A minibinder against a family 2 glycosyltransferase

The surface covered by this binder belongs to a glycosyltransferase family 2 protein from Enterobacteriaceae. It combines a patch of leucine and valine side chains, a glycine-rich loop with exposed backbone, a group of acidic residues and the face of a largely polar helix. The binder has 66 residues and meets this surface with two helices, the first supplying most of the contacts. All structures and outcomes described here are computed predictions, untested by experiment.

Target sequence: MSKPKRIKRNAGKTKLLMCEGLTDKRFAECLKQLLVTRTTGFSIRIDEAGGGGPKSAILAAINHAGAFDKRVVFIDSDIPIPKDALSAARNNGIQVVQSKPYCLEGFLLRLTGYSNGIMDSQDAKDSFLRLHGLENVVTQVWYDKNITIAHIESVIRNPKHSCQTLMSELRDVFTVF

Starting binder: VLTPDQIRYLRQLLKRVRRRQRRRRRRRRAKGGDSDDDDDDEEDARRRQRQRNFIRLILRLLRQAA

Structure prediction before any mutation:
Amino acid sequence: MSKPKRIKRNAGKTKLLMCEGLTDKRFAECLKQLLVTRTTGFSIRIDEAGGGGPKSAILAAINHAGAFDKRVVFIDSDIPIPKDALSAARNNGIQVVQSKPYCLEGFLLRLTGYSNGIMDSQDAKDSFLRLHGLENVVTQVWYDKNITIAHIESVIRNPKHSCQTLMSELRDVFTVF
Amino acid sequence: VLTPDQIRYLRQLLKRVRRRQRRRRRRRRAKGGDSDDDDDDEEDARRRQRQRNFIRLILRLLRQAA
Repeated sequence: MSKPKRIKRNAGKTKLLMCEGLTDKRFAECLKQLLVTRTTGFSIRIDEAGGGGPKSAILAAINHAGAFDKRVVFIDSDIPIPKDALSAARNNGIQVVQSKPYCLEGFLLRLTGYSNGIMDSQDAKDSFLRLHGLENVVTQVWYDKNITIAHIESVIRNPKHSCQTLMSELRDVFTVF
Repeated sequence: VLTPDQIRYLRQLLKRVRRRQRRRRRRRRAKGGDSDDDDDDEEDARRRQRQRNFIRLILRLLRQAA
């Protein structure tokens, strides 16, 4: 007779993080490298929905073939999430995390000290490309240079920092099951 | 020379911009017409010009990859 079934509480716990687009995925991979340790107690799979909008990302998380104990979506905030997509996320226990202001590029601009007004998600993306360049925005080198543990912690500890709320939420995605 | 990831990022940007164009056109039709406020019309024109310039930038970068 073979051994009894596996104990799932420990090393079997898995979380899916479904990112709306490529830049979101690259940022999430940076955070995983910085925040996930051997003592975290669960693993995170980071995937990308292909940039089709908030409903598409939520559906990709719901329909992902893998067996995951928890599922999170990371999406822009510039377009309201359709009511039926919100209901589908709630019914499937999916946590929704939204990048602010407007999109990830807006968040990264604020995180890196850009203080000018941001008019919408297109303005954020255009400004980010102009300031940092296309060759940098999808590379590990840019994230390694601009995002560090010390910076993350200083943002989280500063209640007046515009990035505090989202950065705290993201830290919890990678450190709290 | 652009990497496959950079090309995919640009294509995702273009998809997002075009989705926003369609959403705004539907919103305007649902309202049944233009506002009488001249400030709104001038702001809309500047927004459309920025959008055209951004699309042109994306397309120029994609053509350079070919």

Each mutant is made from the best design so far, called the parent, and is compared with it. Substitutions are always in the binder, and target residues are identified as such.

The first mutant is R8Q, in the first helix. R8 lies against target L22 and forms a salt bridge with target E48, but also sits near the like charge of target R26. Predicted affinity stays about the same, and the parent is kept. The glutamine still touches target L22 and hydrogen bonds to target E48. Relief of repulsion may offset the loss of the salt bridge.

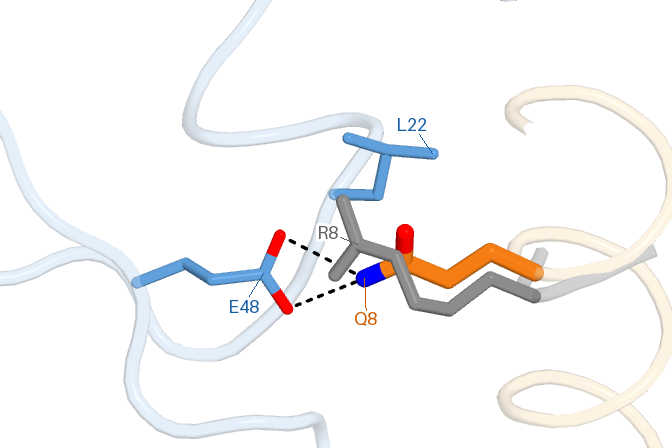
R8Q beside target L22 and E48, with the old side chain in gray, the new one in orange and target residues in blue. These views use one predicted model apiece and draw its polar contacts as dashes; only those that persist from model to model count as bonds in the text.

R16K alters an arginine that pairs with target E20 and D76 while resting against the positively charged target K125. Computed binding is essentially unchanged, so the substitution is set aside. The lysine forms salt bridges with target E20, D76 and D78 and no longer meets target K125. The acidic group appears to accept either cation about equally.

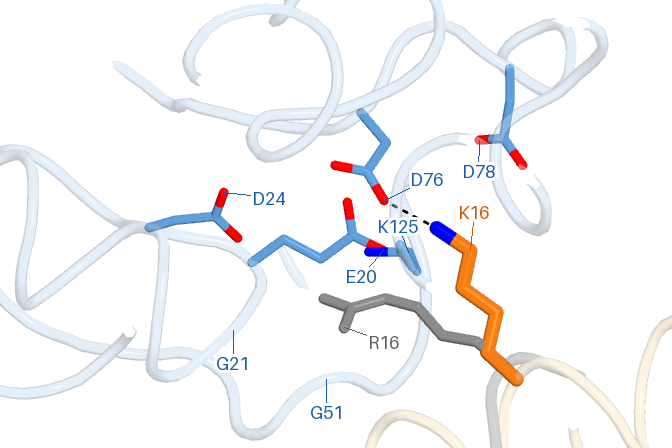
R16K among target E20, D24, D76, D78 and K125.

Farther along the first helix, R23Y replaces an arginine that only grazes target I79 and P80. Predicted affinity rises, and this mutant becomes the parent. The tyrosine settles against both residues, probably because a broad ring covers their nonpolar surfaces better than a flexible, charged chain does. Contacts also shift elsewhere: binder R19 gains a hydrogen bond to the backbone of target G52, while binder Q12 loses its bond to that of target G50.

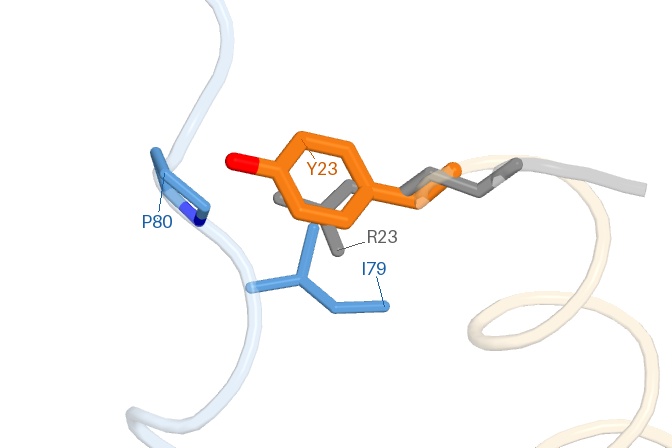
R23Y beside target I79 and P80.

In the second helix, Q51Y changes a glutamine in marginal contact with target Q122. The result is a predicted gain, and Y51 is carried forward. The tyrosine makes equally little contact with target Q122, so its own interactions do not explain the result. Binder R16 gains a salt bridge with target E20 and a contact with target G51, which may reflect a small change in how the binder sits.

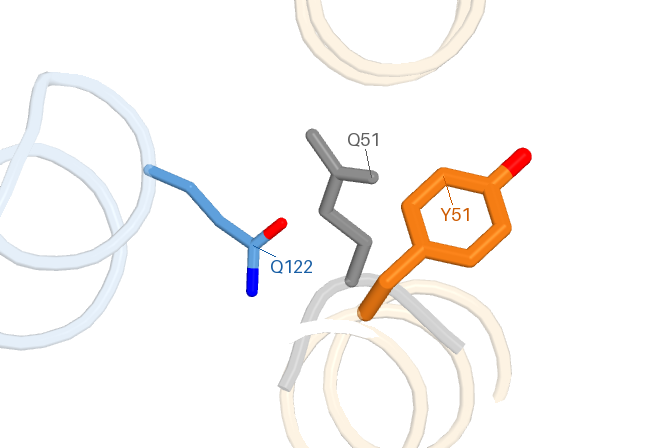
Q51Y beside target Q122.

V17Y substitutes a first-helix valine that rests on target Q122. Computed binding goes down, and the valine stays. The tyrosine touches the same glutamine, but binder R50 loses its backbone hydrogen bond with that residue, and binder R16 and R19 lose contact with target G51 and I79, respectively. The larger side chain probably displaces its neighbours without finding a new partner of its own.

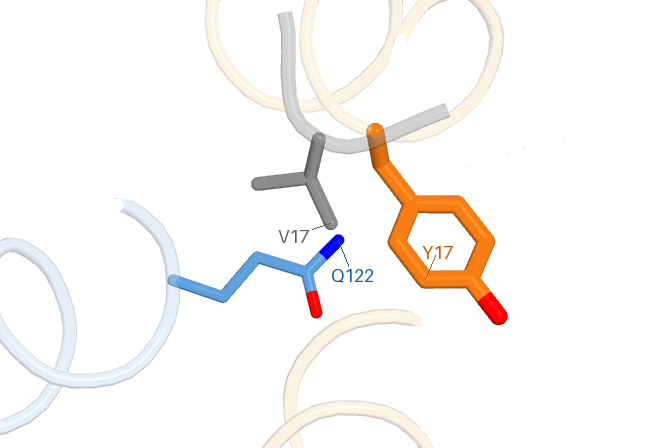
V17Y beside target Q122.

R19Y replaces an arginine that forms a salt bridge with target E20, hydrogen bonds to the backbone of target G51 and G52, and lies along target G52, G53 and I79. By the model, this mutant is less likely to bind, and it is dropped. The ring contacts target P54 and I79 but makes none of the arginine's polar interactions. A glycine-rich loop offers mainly backbone, which a guanidinium group with several hydrogen bond donors is probably better equipped to hold.

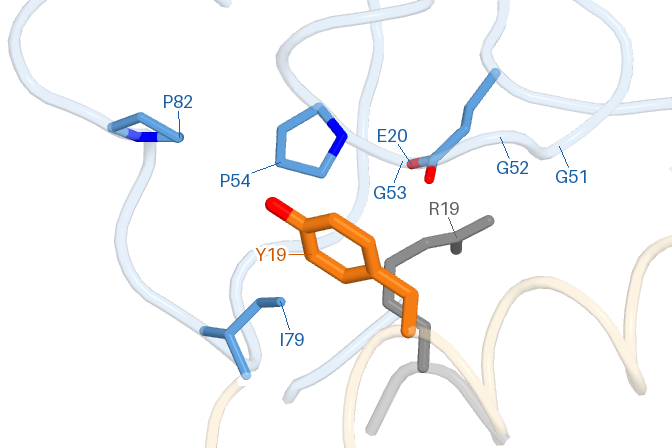
R19Y with target E20, G51, G52, G53, P54 and I79.

The double mutant L2I/D5A changes the binder's amino-terminal end. L2 touches target L134, while D5 contacts target L22 and V138 and pairs with target R26. There is no clear predicted gain or loss, and the parent is retained. The isoleucine keeps the contact with target L134, whereas the alanine loses the salt bridge and scarcely reaches the aspartate's partners. That ion pair seems dispensable, although a new hydrogen bond from binder Q6 to the backbone of target L134 may compensate.

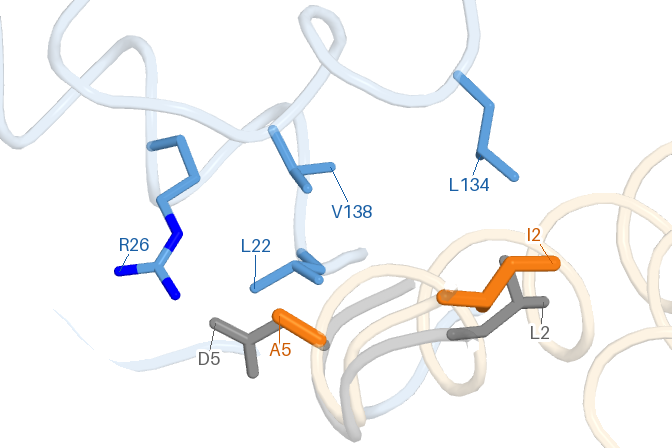
L2I/D5A with target L22, R26, L134 and V138.

I7V/Y51T combines a substitution at I7, which has no stable contact with the target, with one at Y51, which just brushes target Q122. Predicted affinity holds level, and neither is adopted. V7 makes no stable contact either, while T51 hydrogen bonds to target Q122. In this pairing threonine does about as well as tyrosine, which suggests that the earlier gain at position 51 does not strictly require a ring.

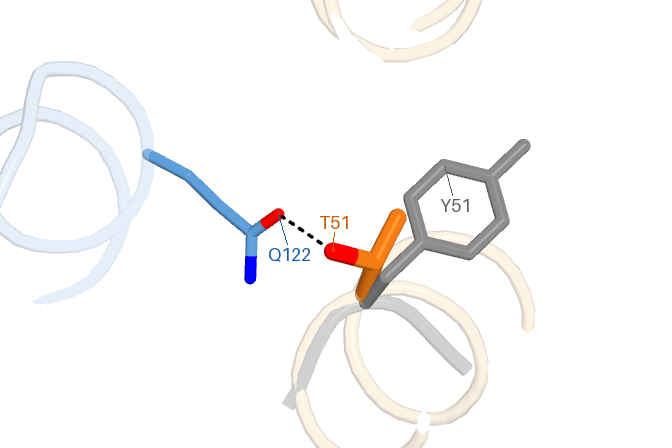
Y51T beside target Q122.

R16S/R20V replaces arginines on successive turns of the first helix. In the parent, R16 forms salt bridges with target E20, D24 and D76, touches target G51 and lies near the like charge of target K125. R20 contacts target D78 and I79 and hydrogen bonds to the backbone of the former. Computed binding goes up, and the double mutant becomes the parent.

The serine only skims target D76, D78 and K125, and the valine stays against target D78 and I79 without the hydrogen bond. Elsewhere, binder Y9 gains a hydrogen bond to target E105, and binder Q12 regains its bond to the backbone of target G50. Shorter side chains may let the helix seat better and reduce charge repulsion. The lost salt bridges may also have been worth little, since charged groups must shed water to pair. Neither substitution is tested alone, so the gain belongs to the two together.

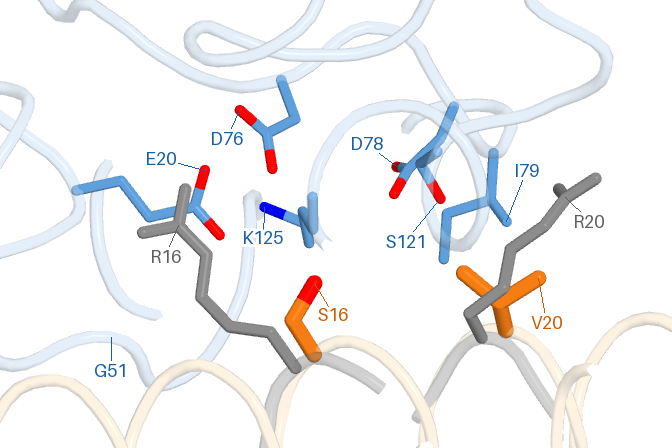
R16S/R20V with target E20, D76, D78, I79 and K125.

Q12E changes a glutamine that lies against target G21, G50 and G51 and hydrogen bonds to target E48 and to the backbone of target L22 and G50. The model finds the mutant about as likely to bind as the parent, which is kept. The glutamate occupies the same place, but retains only the hydrogen bond to target L22 and brings a like charge near target E48. The contacts do not readily explain this tolerance, though the preserved shape may matter more than the lost bonds.

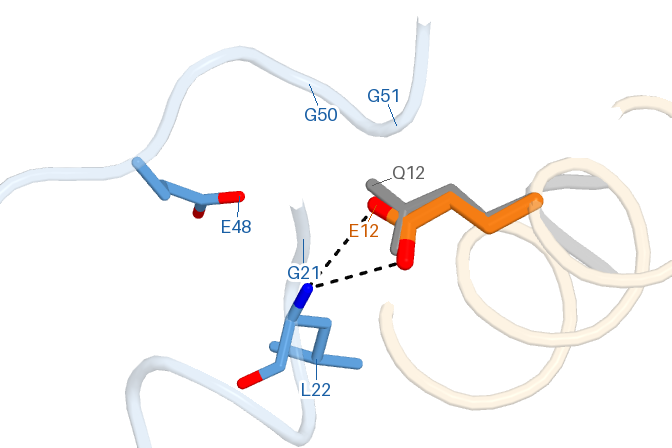
Q12E with target G21, L22, E48, G50 and G51.

Q6M replaces a glutamine resting on target L134 and V138. Computed binding hardly moves, and Q6 remains. The methionine touches target L134 and E135, apparently exchanging one contact for another of similar value.

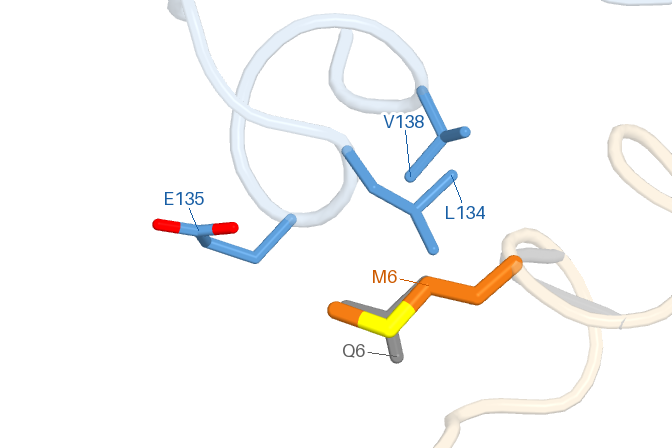
Q6M beside target L134, E135 and V138.

L2Y alters the loop before the first helix, where L2 now makes only glancing contact with target L134. Predicted affinity is about the same, and the leucine is kept. The tyrosine engages that residue no more firmly, so this position probably lies too far out for extra bulk to help.

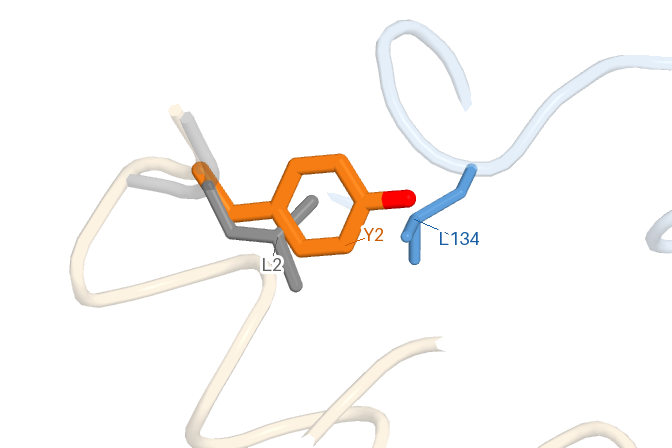
L2Y beside target L134.

R24Q changes a first-helix arginine that scarcely reaches target D120. The prediction shows neither gain nor loss, and the parent stands. The glutamine has no stable contact with the target, suggesting that the loose approach of opposite charges contributes little.

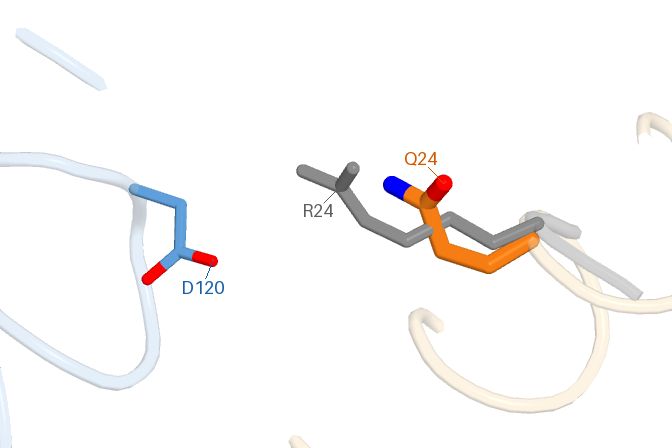
R24Q beside target D120.

D5N replaces the aspartate that touches target L22 and V138 and pairs with target R26. Computed binding stays level, and the substitution is not taken up. The asparagine keeps the contacts with the nonpolar residues but forms no salt bridge. Because it removes the charge with little change in shape, this mutant is cleaner evidence than L2I/D5A that the ion pair adds little.

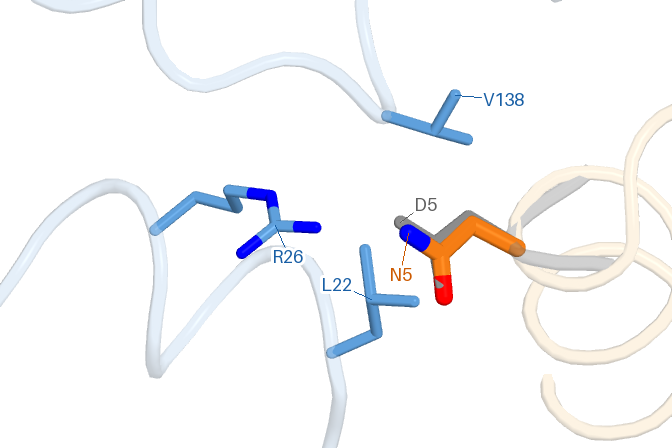
D5N with target L22, R26 and V138.

Q6M/D38P again replaces the glutamine on target L134 and V138, together with a second-helix aspartate that has no lasting target contact. By the model, binding is about as likely as before, and the parent is unchanged. M6 again meets target L134 and E135, and P38 finds no steady partner. Proline often disturbs a helix, but comparison with Q6M alone suggests that it has little effect on the interface from here.

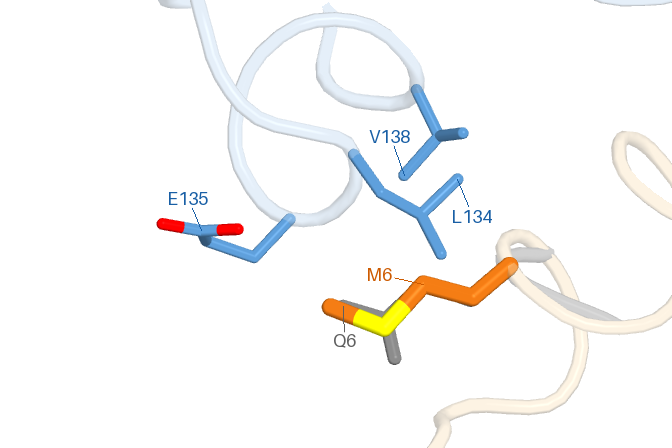
The Q6M substitution of Q6M/D38P beside target L134, E135 and V138.

Q6E puts a negative charge on the same glutamine position, against target L134 and V138. Predicted affinity shows no real change, so Q6 stays. The glutamate keeps both contacts and also touches target E135. With amide, thioether and carboxylate side chains faring alike, this position seems to have little chemical preference.

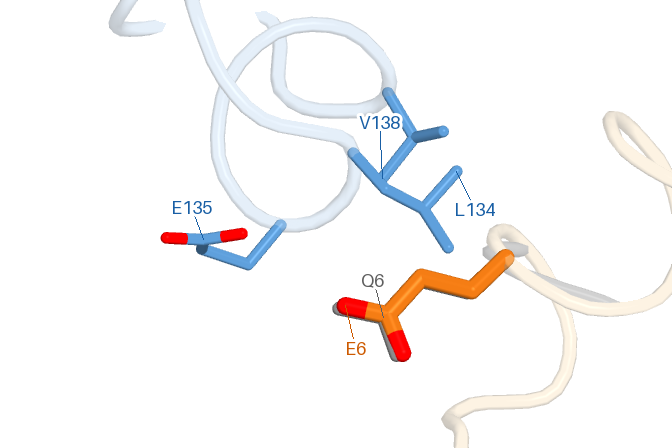
Q6E beside target L134, E135 and V138.

E43D shortens an acidic side chain of the second helix that makes no persistent contact with the target. Computed binding is much as before, and the parent is retained. The aspartate likewise has no stable partner, as might be expected of a conservative change outside the interface.

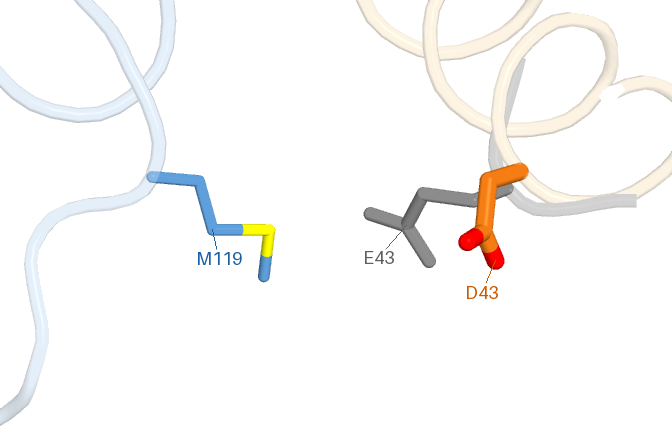
E43D shown with target M119.

The best design overall is R16S/R20V/R23Y/Q51Y. It shows a large predicted gain over the starting binder, and its interface is modelled with confidence.

Final binder: VLTPDQIRYLRQLLKSVRRVQRYRRRRRRAKGGDSDDDDDDEEDARRRQRYRNFIRLILRLLRQAA

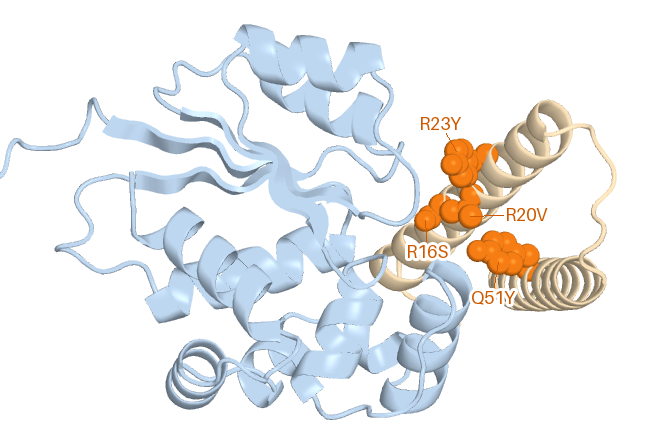
The whole final complex, with the target in pale blue, the binder in pale orange and the side chains that differ from the start as orange spheres.

Against this target, the predictions favor a first helix that offers hydrogen bonds to the glycine-rich loop and nonpolar surface to the residues on either side. Arginine suits binder position 19, where it reaches both target E20 and the loop backbone, and binder Q12 and K15 also bond to that loop. Tyrosine suits position 23, over target I79 and P80. At positions 16 and 20, a small polar residue and a compact nonpolar one are together preferred to two arginines, despite the acidic surroundings.

Binder Y9 and L10 cover the nonpolar patch around target L134, while binder L13, R50 and F54 meet the stretch from target M119 to D126. Like K15, these residues are never varied, so their importance is inferred from the modelled structure alone. At position 51, beside target D120 and Q122, tyrosine is favored over glutamine, and threonine may serve as well.

The substitutions tried at binder positions 2, 5, 6, 7, 8, 12, 24, 38 and 43 make little predicted difference, even where they remove a salt bridge. What the predictions disfavor is a bulky ring in place of the valine at position 17, or a ring at position 19 that gives up the arginine's salt bridge and backbone hydrogen bonds.